# Shaping a nanobody against a DUF2225 protein

The target is a DUF2225 domain-containing protein from Bacteroidota, and the sequence here may be just one domain of it. The site spans strands and loops, mixing arginines with hydrophobic side chains and cysteines.

Target sequence: MKNLLCPQCKVRRFYLLNAAGERLVVTITQEKEIQPIHENESLDGYDTSLLYCLGCSWKGTVNNLV

Starting nanobody: AVQLQASGGGFVQPGGSLRLSCAASGFTSDDYVMGWFRQAPGKEREFVSAIFIDDGSTYYADSVKGRFTISRDNSKNTVYLQMNSLRAEDTATYYCAARLLRVSGGSDPDRYWGQGTQVTVSS

A model of the two together, with the target as the first chain:
Amino acid sequence: MKNLLCPQCKVRRFYLLNAAGERLVVTITQEKEIQPIHENESLDGYDTSLLYCLGCSWKGTVNNLV
Amino acid sequence: AVQLQASGGGFVQPGGSLRLSCAASGFTSDDYVMGWFRQAPGKEREFVSAIFIDDGSTYYADSVKGRFTISRDNSKNTVYLQMNSLRAEDTATYYCAARLLRVSGGSDPDRYWGQGTQVTVSS
């Protein structure tokens, strides 16, 4: 169960933002699938095109992860 | 209210060591990440290190990996940055920062920041 990592600091946890400015913490699979860290959370309403690293200041897309 | 107090900066020769501390208060759970950023004159603030308070995992910028160690005490209220093998390029104001892993309503800042503490590495 390896996750893709932040290219700058190698953290596996990111957040997404919705229109209200709320954060959803996610991990990304090797297949580039975005997974909320808690089972009953939904991606609904969140902008999946922009990830924010929880460790450092990096932001980008799933295609930029390592 | 969340408050972060950083301390431990100072003047040190190249090759020397310093230990920074950051005391946190006002958090209601372990669902946050603490870390250190630094800013040298004329440069943008840059990431140094982070520790996730919930699981204890640690992360480092490439420029400090192997020389700096981030840790937390048993109470999880204080985070440390042990800086070894210091170099002139490590000279900067160091800032402790924290970010919540969960927010609702969007009222919290992106990060809470402590006061800066100066680290100067010079012969």

Residues are numbered sequentially along each chain, not by an antibody scheme. All structures and effects described here come from computation, not experiment.

At the start, the binder's CDR2 loop meets target Lys10, Val11 and Arg13, while CDR3 reaches target Tyr15, Arg23 and His38. Both loops touch target Leu54. Each variant is compared with the parent sequence, the best design so far, and substitutions are always in the binder.

## CDR2 and CDR3 around target Arg13 and Leu54

The first variant has serine in place of Asp55, which forms a salt bridge with target Arg13, and lysine in place of Arg111, which hydrogen-bonds to the backbone of target Cys56. In the prediction, the pair appears to impair binding severely. No reliable complex emerges, perhaps because a charge pair is lost.

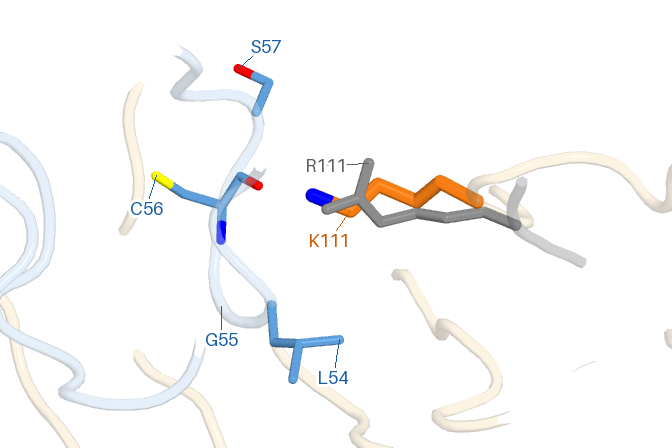
Lysine (orange, new) in place of Arg111 (gray, old), near target Cys56 and Ser57 (blue). Each close-up shows one of several predicted models, with close polar atoms joined by dashes; the discussion ignores those that don't recur across predictions.

Next come tryptophan in place of Asp54, isoleucine in place of Leu101 and tyrosine in place of Ser104. The old residues respectively pair with target Arg13, rest against Leu54 and graze Glu22. Predicted binding is far weaker than the parent's. With no dependable structure, the blame cannot be divided.

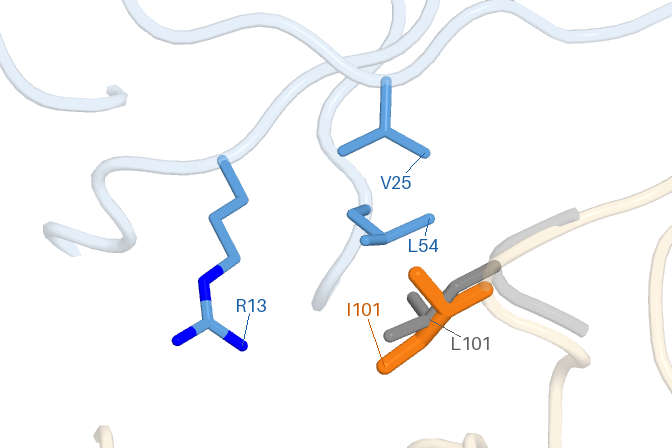
Isoleucine in place of Leu101, with target Arg13, Val25 and Leu54.

Binder Phe52 lies against target Val11, Arg13 and Leu54, and binder Arg102 hydrogen-bonds to target His38. This variant puts glutamate in place of Phe52 and tyrosine in place of Arg102. My expectation is that they weaken binding greatly. The binder finds no convincing position, plausibly because a carboxylate is costly to bury on a largely hydrophobic patch.

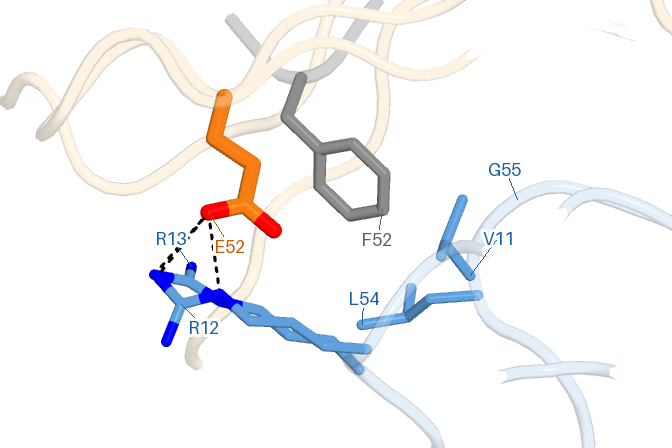
Glutamate in place of Phe52, with target Val11, Arg13 and Leu54.

Threonine in place of Arg102 changes the partner of target His38 again, while serine in place of Pro109 alters a glancing contact with target Arg23. If both are made, the binder is predicted to bind worse. Thr102 hydrogen-bonds to target Arg23, but binder Arg99 and Asp110 lose contact with target Tyr15, suggesting that the loop shifts.

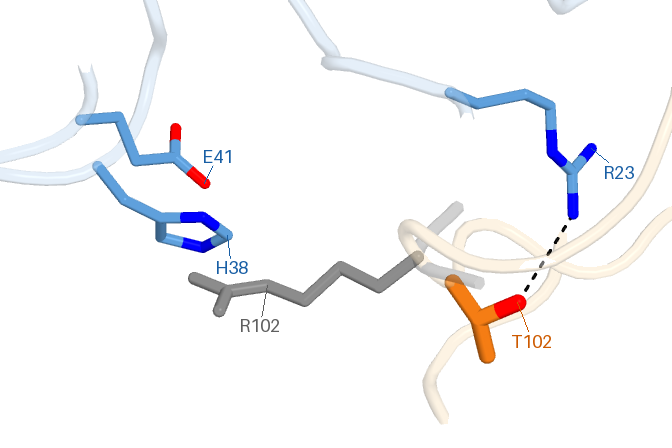
Threonine in place of Arg102, with target Arg23, His38 and Glu41.

Glutamate in place of Phe52 returns, now with threonine in place of Val103, which leans on target Arg23. The combination appears to damage modelled binding badly, and no trustworthy complex forms. Both glutamate variants behave alike, which casts suspicion on the shared substitution.

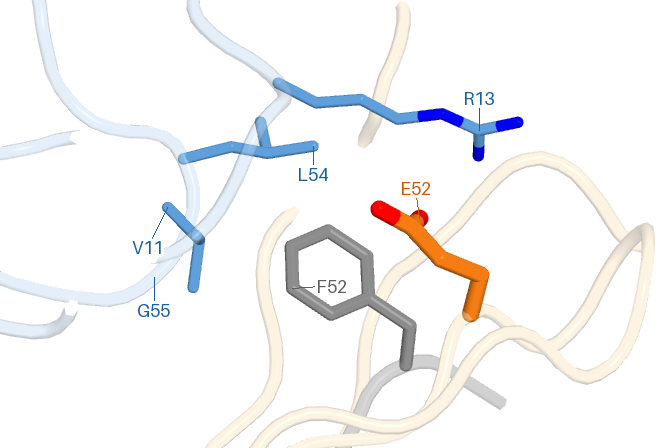
Glutamate in place of Phe52, beside target Val11, Arg13, Leu54 and Gly55.

## CDR3 along target Arg23

This variant has proline in place of Leu100, phenylalanine in place of Leu101 and lysine in place of Arg111. The old residues contact target Arg23, Leu54 and Cys56, respectively. Computed binding is stronger than the parent's, so all three are carried forward.

Pro100 keeps the backbone hydrogen bond to target Arg23, and Lys111 only brushes target Ser57. Phe101 covers target Val25 as well as Leu54, and binder Arg99 gains a hydrogen bond to the latter's backbone. The ring's wider hydrophobic reach is a likely contributor, though it is not tested alone.

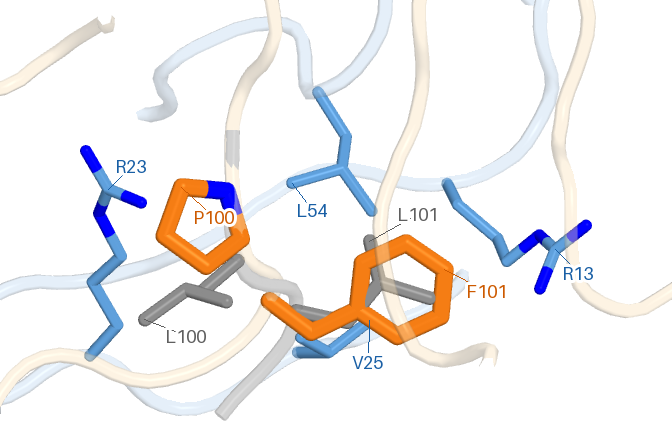
Phenylalanine in place of Leu101 and proline in place of Leu100, with target Arg23, Val25 and Leu54.

Binder Arg99 touches target Tyr15 and hydrogen-bonds to the target backbone at Cys53, Leu54 and Cys56, while lying against the similarly charged target Arg23. Here glutamine goes in place of Arg99, and leucine in place of Pro100, whose backbone bonds to that same target arginine. I expect the pair to strengthen binding, and it enters the parent sequence.

Gln99 hydrogen-bonds to target Arg23 and keeps its hold on Leu54, so repulsion has plausibly given way to attraction. Leu100 retains the backbone bond. Binder Ala50 settles against target Gly55, although Asp110 loses its hydrogen bond to target Tyr15.

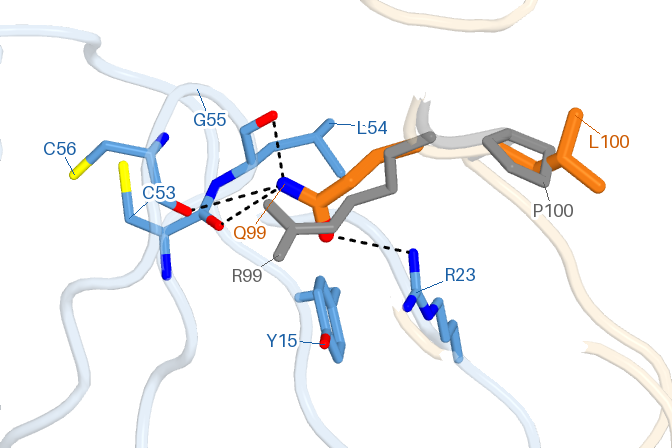
Glutamine in place of Arg99 and leucine in place of Pro100, with target Tyr15, Arg23 and Leu54.

Tryptophan in place of Ile53, which has no consistent target contact, comes with proline in place of Leu100, the backbone partner of target Arg23. With these, the binder is expected to bind worse. Trp53 finds no partner and the backbone bond survives, but binder Ala50 leaves target Gly55 and Lys111 loses a hydrogen bond to target Ser57. Proline may have been a passenger in its earlier success.

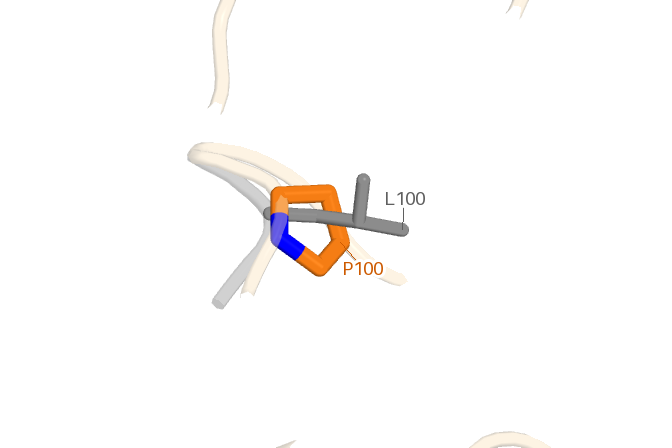
Proline in place of Leu100, with no target residue near enough to draw.

## The charged contacts and their neighbours

Leucine in place of Asp55 replaces a salt-bridge partner of target Arg13, and glutamine in place of Asp110 changes a residue whose backbone bonds to target Arg23. Together they appear to cut predicted binding sharply. No credible complex results, possibly because removing two acids suits an arginine-rich site poorly.

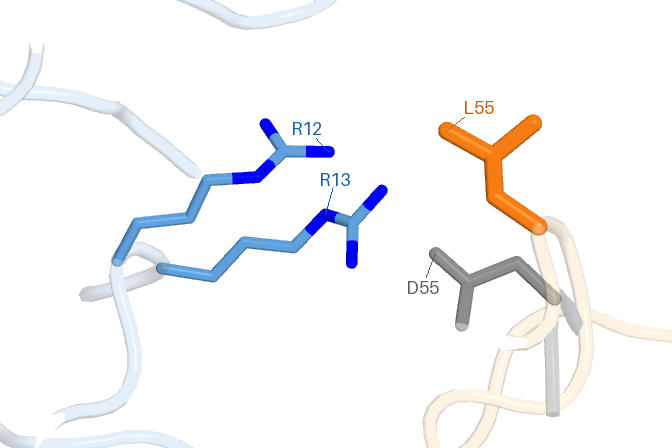
Leucine in place of Asp55, with target Arg12 and Arg13.

Serine in place of Asp55 revisits that salt bridge, alongside alanine in place of Thr58, which makes no lasting target contact. This variant's computed binding falls far below the parent's. Its placement is uncertain, but the missing carboxylate is again the natural suspect.

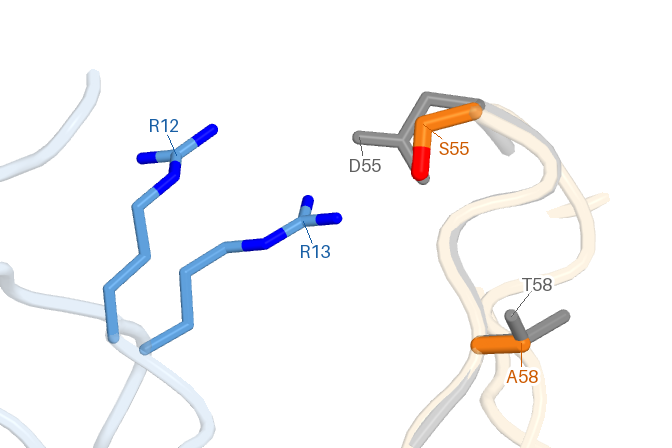
Serine in place of Asp55 and alanine in place of Thr58, laid onto the parent's pose near target Arg12 and Arg13.

Binder Phe101 covers target Val25 and Leu54, and Arg102 now forms a salt bridge with target Glu41. With tyrosine in place of Phe101 and lysine in place of Arg102, my prediction is weaker binding.

Both keep those contacts and add hydrogen bonds, Tyr101 to target Arg13 and Lys102 to the backbone of target Arg23. Binder Asp55 also gains a salt bridge to target Arg12. However, Gln99 loses its bond to target Arg23, and target Gly55 trades binder Ala50 and Phe52 for Phe47. New polar contacts must pay for displacing water, and these may not offset the losses.

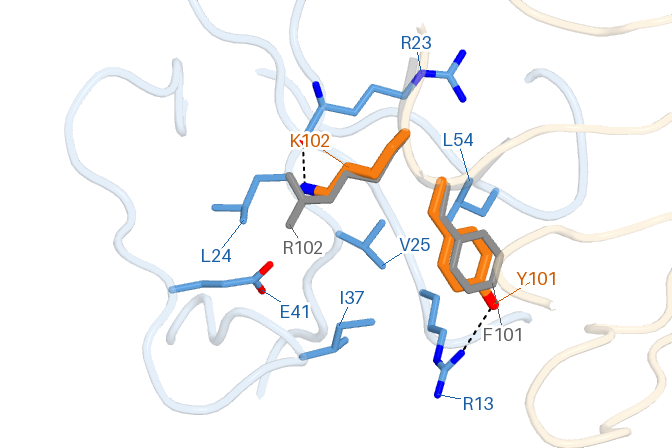
Tyrosine in place of Phe101 and lysine in place of Arg102, with target Arg13, Arg23, Val25, Glu41 and Leu54.

Alanine in place of the noncontacting Thr58 now accompanies threonine in place of Gln99, which hydrogen-bonds to target Arg23 and the Leu54 backbone. If both are made, the binder is predicted to bind better, and this becomes the parent sequence.

Ala58 has no steady partner, and Thr99 only skims target Tyr15, Arg23 and Leu54. The backbone of binder Pro109 now bonds to target Arg23. Lys111 swaps its hydrogen bond to target Ser57 for packing there and a bond to the Cys56 backbone, while Phe52 leaves target Gly55. A small residue at 99 may let its neighbours settle, though Ala58 could contribute too.

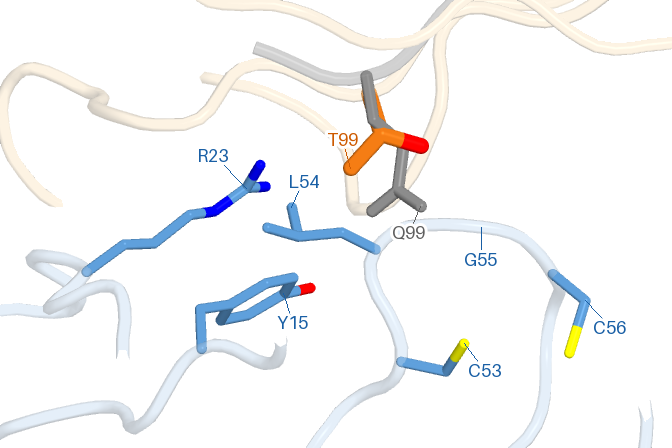
Threonine in place of Gln99, with target Tyr15, Arg23, Leu54 and Cys56.

Binder Asp54 pairs with target Arg13, and Gly106 makes a backbone-to-backbone hydrogen bond with target Ala20. Tyrosine in place of Asp54 with asparagine in place of Gly106 appears to impair computed binding greatly. There is no reliable structure to inspect, and either the lost charge or the loss of glycine's flexibility could be responsible.

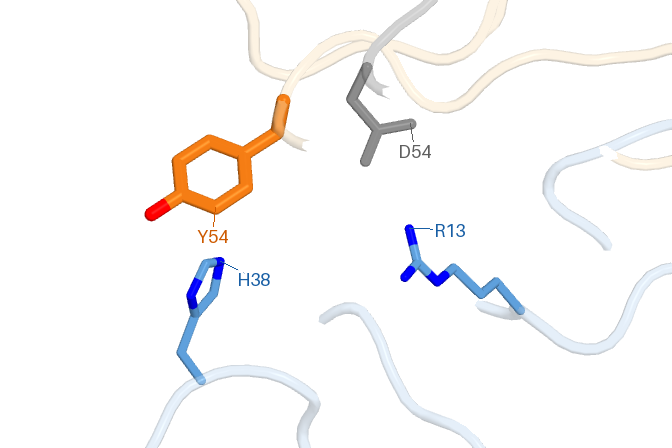
Tyrosine in place of Asp54, with target Arg13 and His38.

The next variant puts asparagine in place of Asp55, the other acid on target Arg13, and tyrosine in place of Gly105, which grazes target Ala20, Gly21 and Glu22. Its predicted binding is much weaker than the parent's. Asn55 hardly reaches the arginine, and Tyr105 only brushes target Ala20 and Gly21. Asparagine has nearly aspartate's shape, so the result suggests that charge matters, although the tyrosine may also hurt.

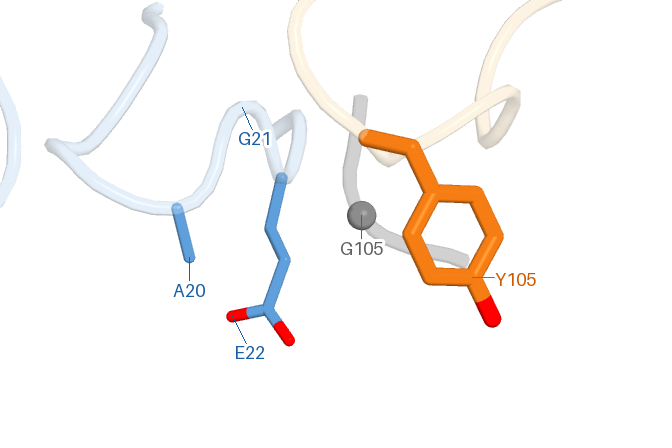
Tyrosine in place of Gly105, with target Ala20, Gly21 and Glu22.

## Packing around target Val11, Val25 and Leu54

Leucine in place of Phe52 changes the residue spanning target Val11, Arg13 and Leu54, and proline in place of Leu100 changes a backbone partner of target Arg23. I expect these to weaken binding by a wide margin.

Pro100 keeps its bond, but Leu52 touches only target Arg13, suggesting that it cannot cover the ring's footprint. Binder Asp55, Ser57 and Tyr59 gain polar contacts with target Arg12, while the Arg102 salt bridge and the packing by Ala50 and Lys111 disappear.

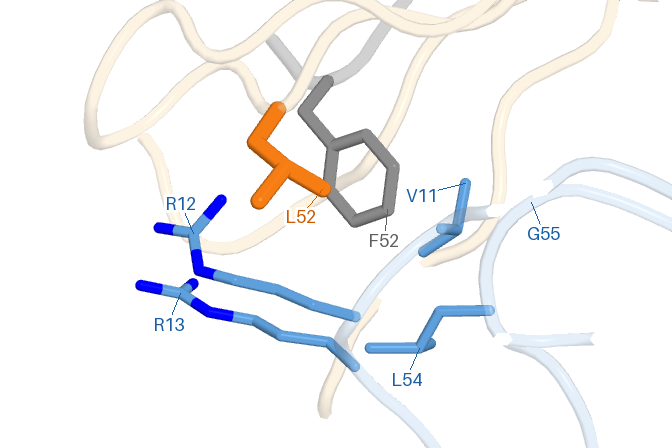
Leucine in place of Phe52, with target Val11, Arg12, Arg13 and Leu54.

On the same patch, tryptophan goes in place of Phe52. It comes with histidine in place of Val103, which rests on target Arg23, and phenylalanine in place of Lys111, which contacts target Cys56 and Ser57. With all three, the binder is predicted to bind far worse. No clear arrangement emerges, so crowding by the bulkier groups is only a possibility.

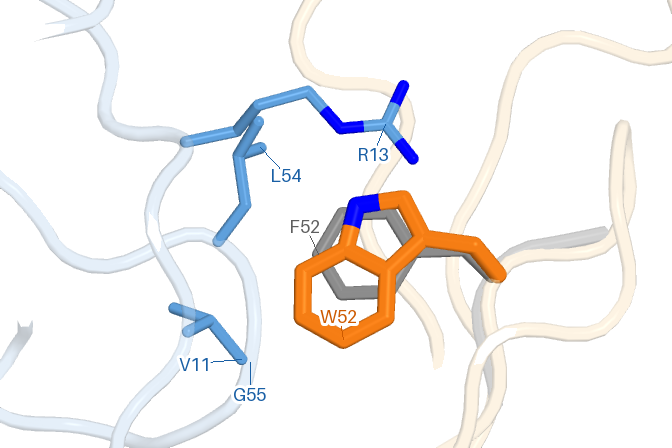
Tryptophan in place of Phe52, laid onto the parent's pose with target Val11, Arg13 and Leu54.

Binder Thr99 lightly touches target Tyr15, Arg23 and Leu54, while Phe101 covers target Val25 and Leu54. Lysine in place of Thr99 with leucine in place of Phe101 appears to reduce modelled binding steeply.

Lys99 rests on target Leu54 and bonds to the target backbone at Cys53 and Cys56, and Leu101 keeps the ring's partners. Binder Lys111 trades its earlier contacts for a hydrogen bond to target Ser57, and Val33 leaves target Leu54. Renewed positive charge near target Arg23 and a smaller hydrophobic surface may both be costly.

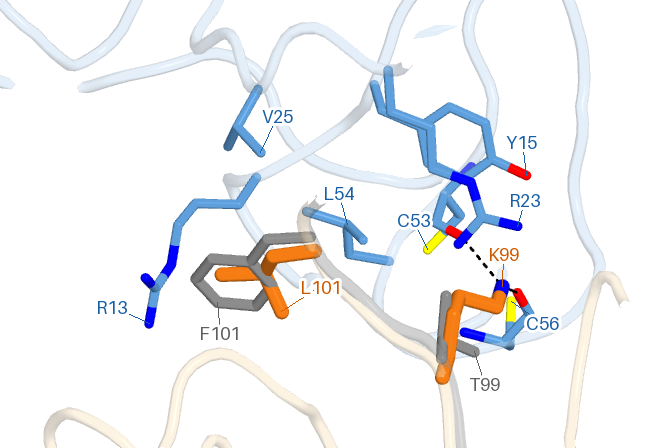
Leucine in place of Phe101 and lysine in place of Thr99, with target Arg23, Val25, Cys53, Leu54 and Cys56.

Lysine in place of the lightly engaged Thr99 is also tried with glycine in place of Leu100, whose backbone bonds to target Arg23, and arginine in place of Lys111, beside target Cys56 and Ser57. Computed binding for this variant is far weaker than the parent's.

Lys99 presses against target Tyr15, Arg23 and Leu54. Gly100 and Arg111 preserve their positions' hydrogen bonds, but binder Ala50 loses target Gly55. Charge repulsion again fits, and glycine may loosen the loop.

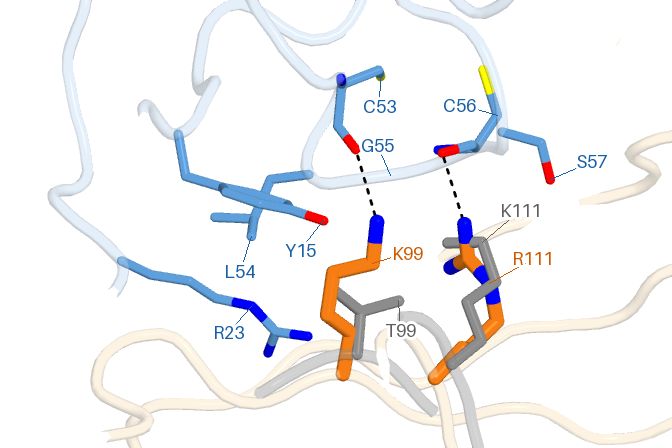
Arginine in place of Lys111 and lysine in place of Thr99, with target Tyr15, Arg23, Leu54, Cys56 and Ser57.

Valine in place of Phe101 changes the contact with target Val25 and Leu54, and isoleucine in place of Asp110 changes one that now just grazes target Tyr15 and Arg23. My prediction is a large loss of binding. The complex cannot be placed with confidence, but valine may be too short to span the patch, and the lost acid may matter too.

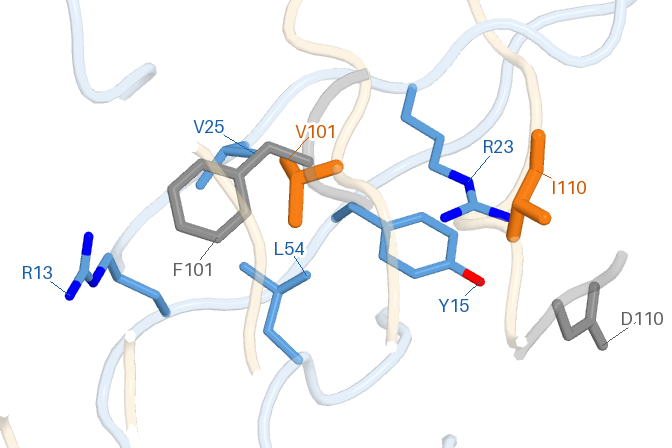
Valine in place of Phe101 and isoleucine in place of Asp110, laid onto the parent's pose with target Tyr15, Arg23, Val25 and Leu54.

## The whole interface

The best design carries alanine in place of Thr58, threonine in place of Arg99, phenylalanine in place of Leu101 and lysine in place of Arg111. Its interface is modelled with confidence, and its predicted binding is far better than the starting nanobody's.

Final sequence: AVQLQASGGGFVQPGGSLRLSCAASGFTSDDYVMGWFRQAPGKEREFVSAIFIDDGSAYYADSVKGRFTISRDNSKNTVYLQMNSLRAEDTATYYCAATLFRVSGGSDPDKYWGQGTQVTVSS

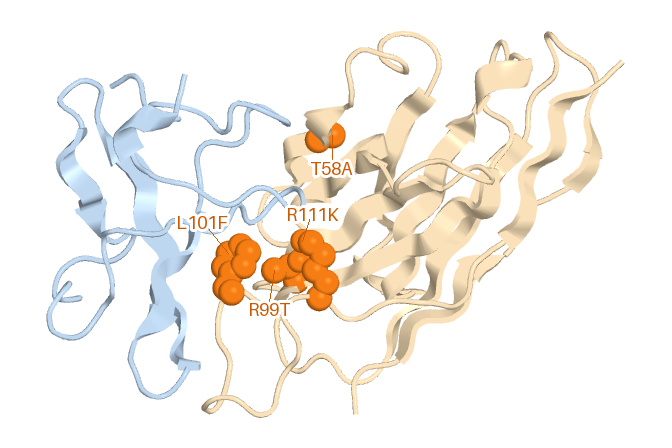
The final complex, with the target pale blue, the binder pale orange and the side chains that differ from the start as orange spheres.

The predictions favor phenylalanine at binder positions 52 and 101, flanking target Leu54 and reaching Val11 and Val25, respectively. Binder Val33, Phe37, Phe47, Ala50 and Tyr59 add packing, though none is varied. Aspartates are favored at 54 and 55, where both pair with target Arg13.

In CDR3, the predictions favor a small neutral residue at 99. Target Arg23 is then held by the backbones of binder Leu100 and Pro109 and the side chain of Val103. Binder Arg102 pairs with target Glu41, Gly106 bonds to target Ala20, and Lys111 meets target Cys56 and Ser57.

The predictions argue against removing either CDR2 acid, replacing Phe52, shrinking Phe101 or putting a positive charge at 99. Because every variant combines substitutions, these preferences are inferences, firmest where the same result recurs with different companions.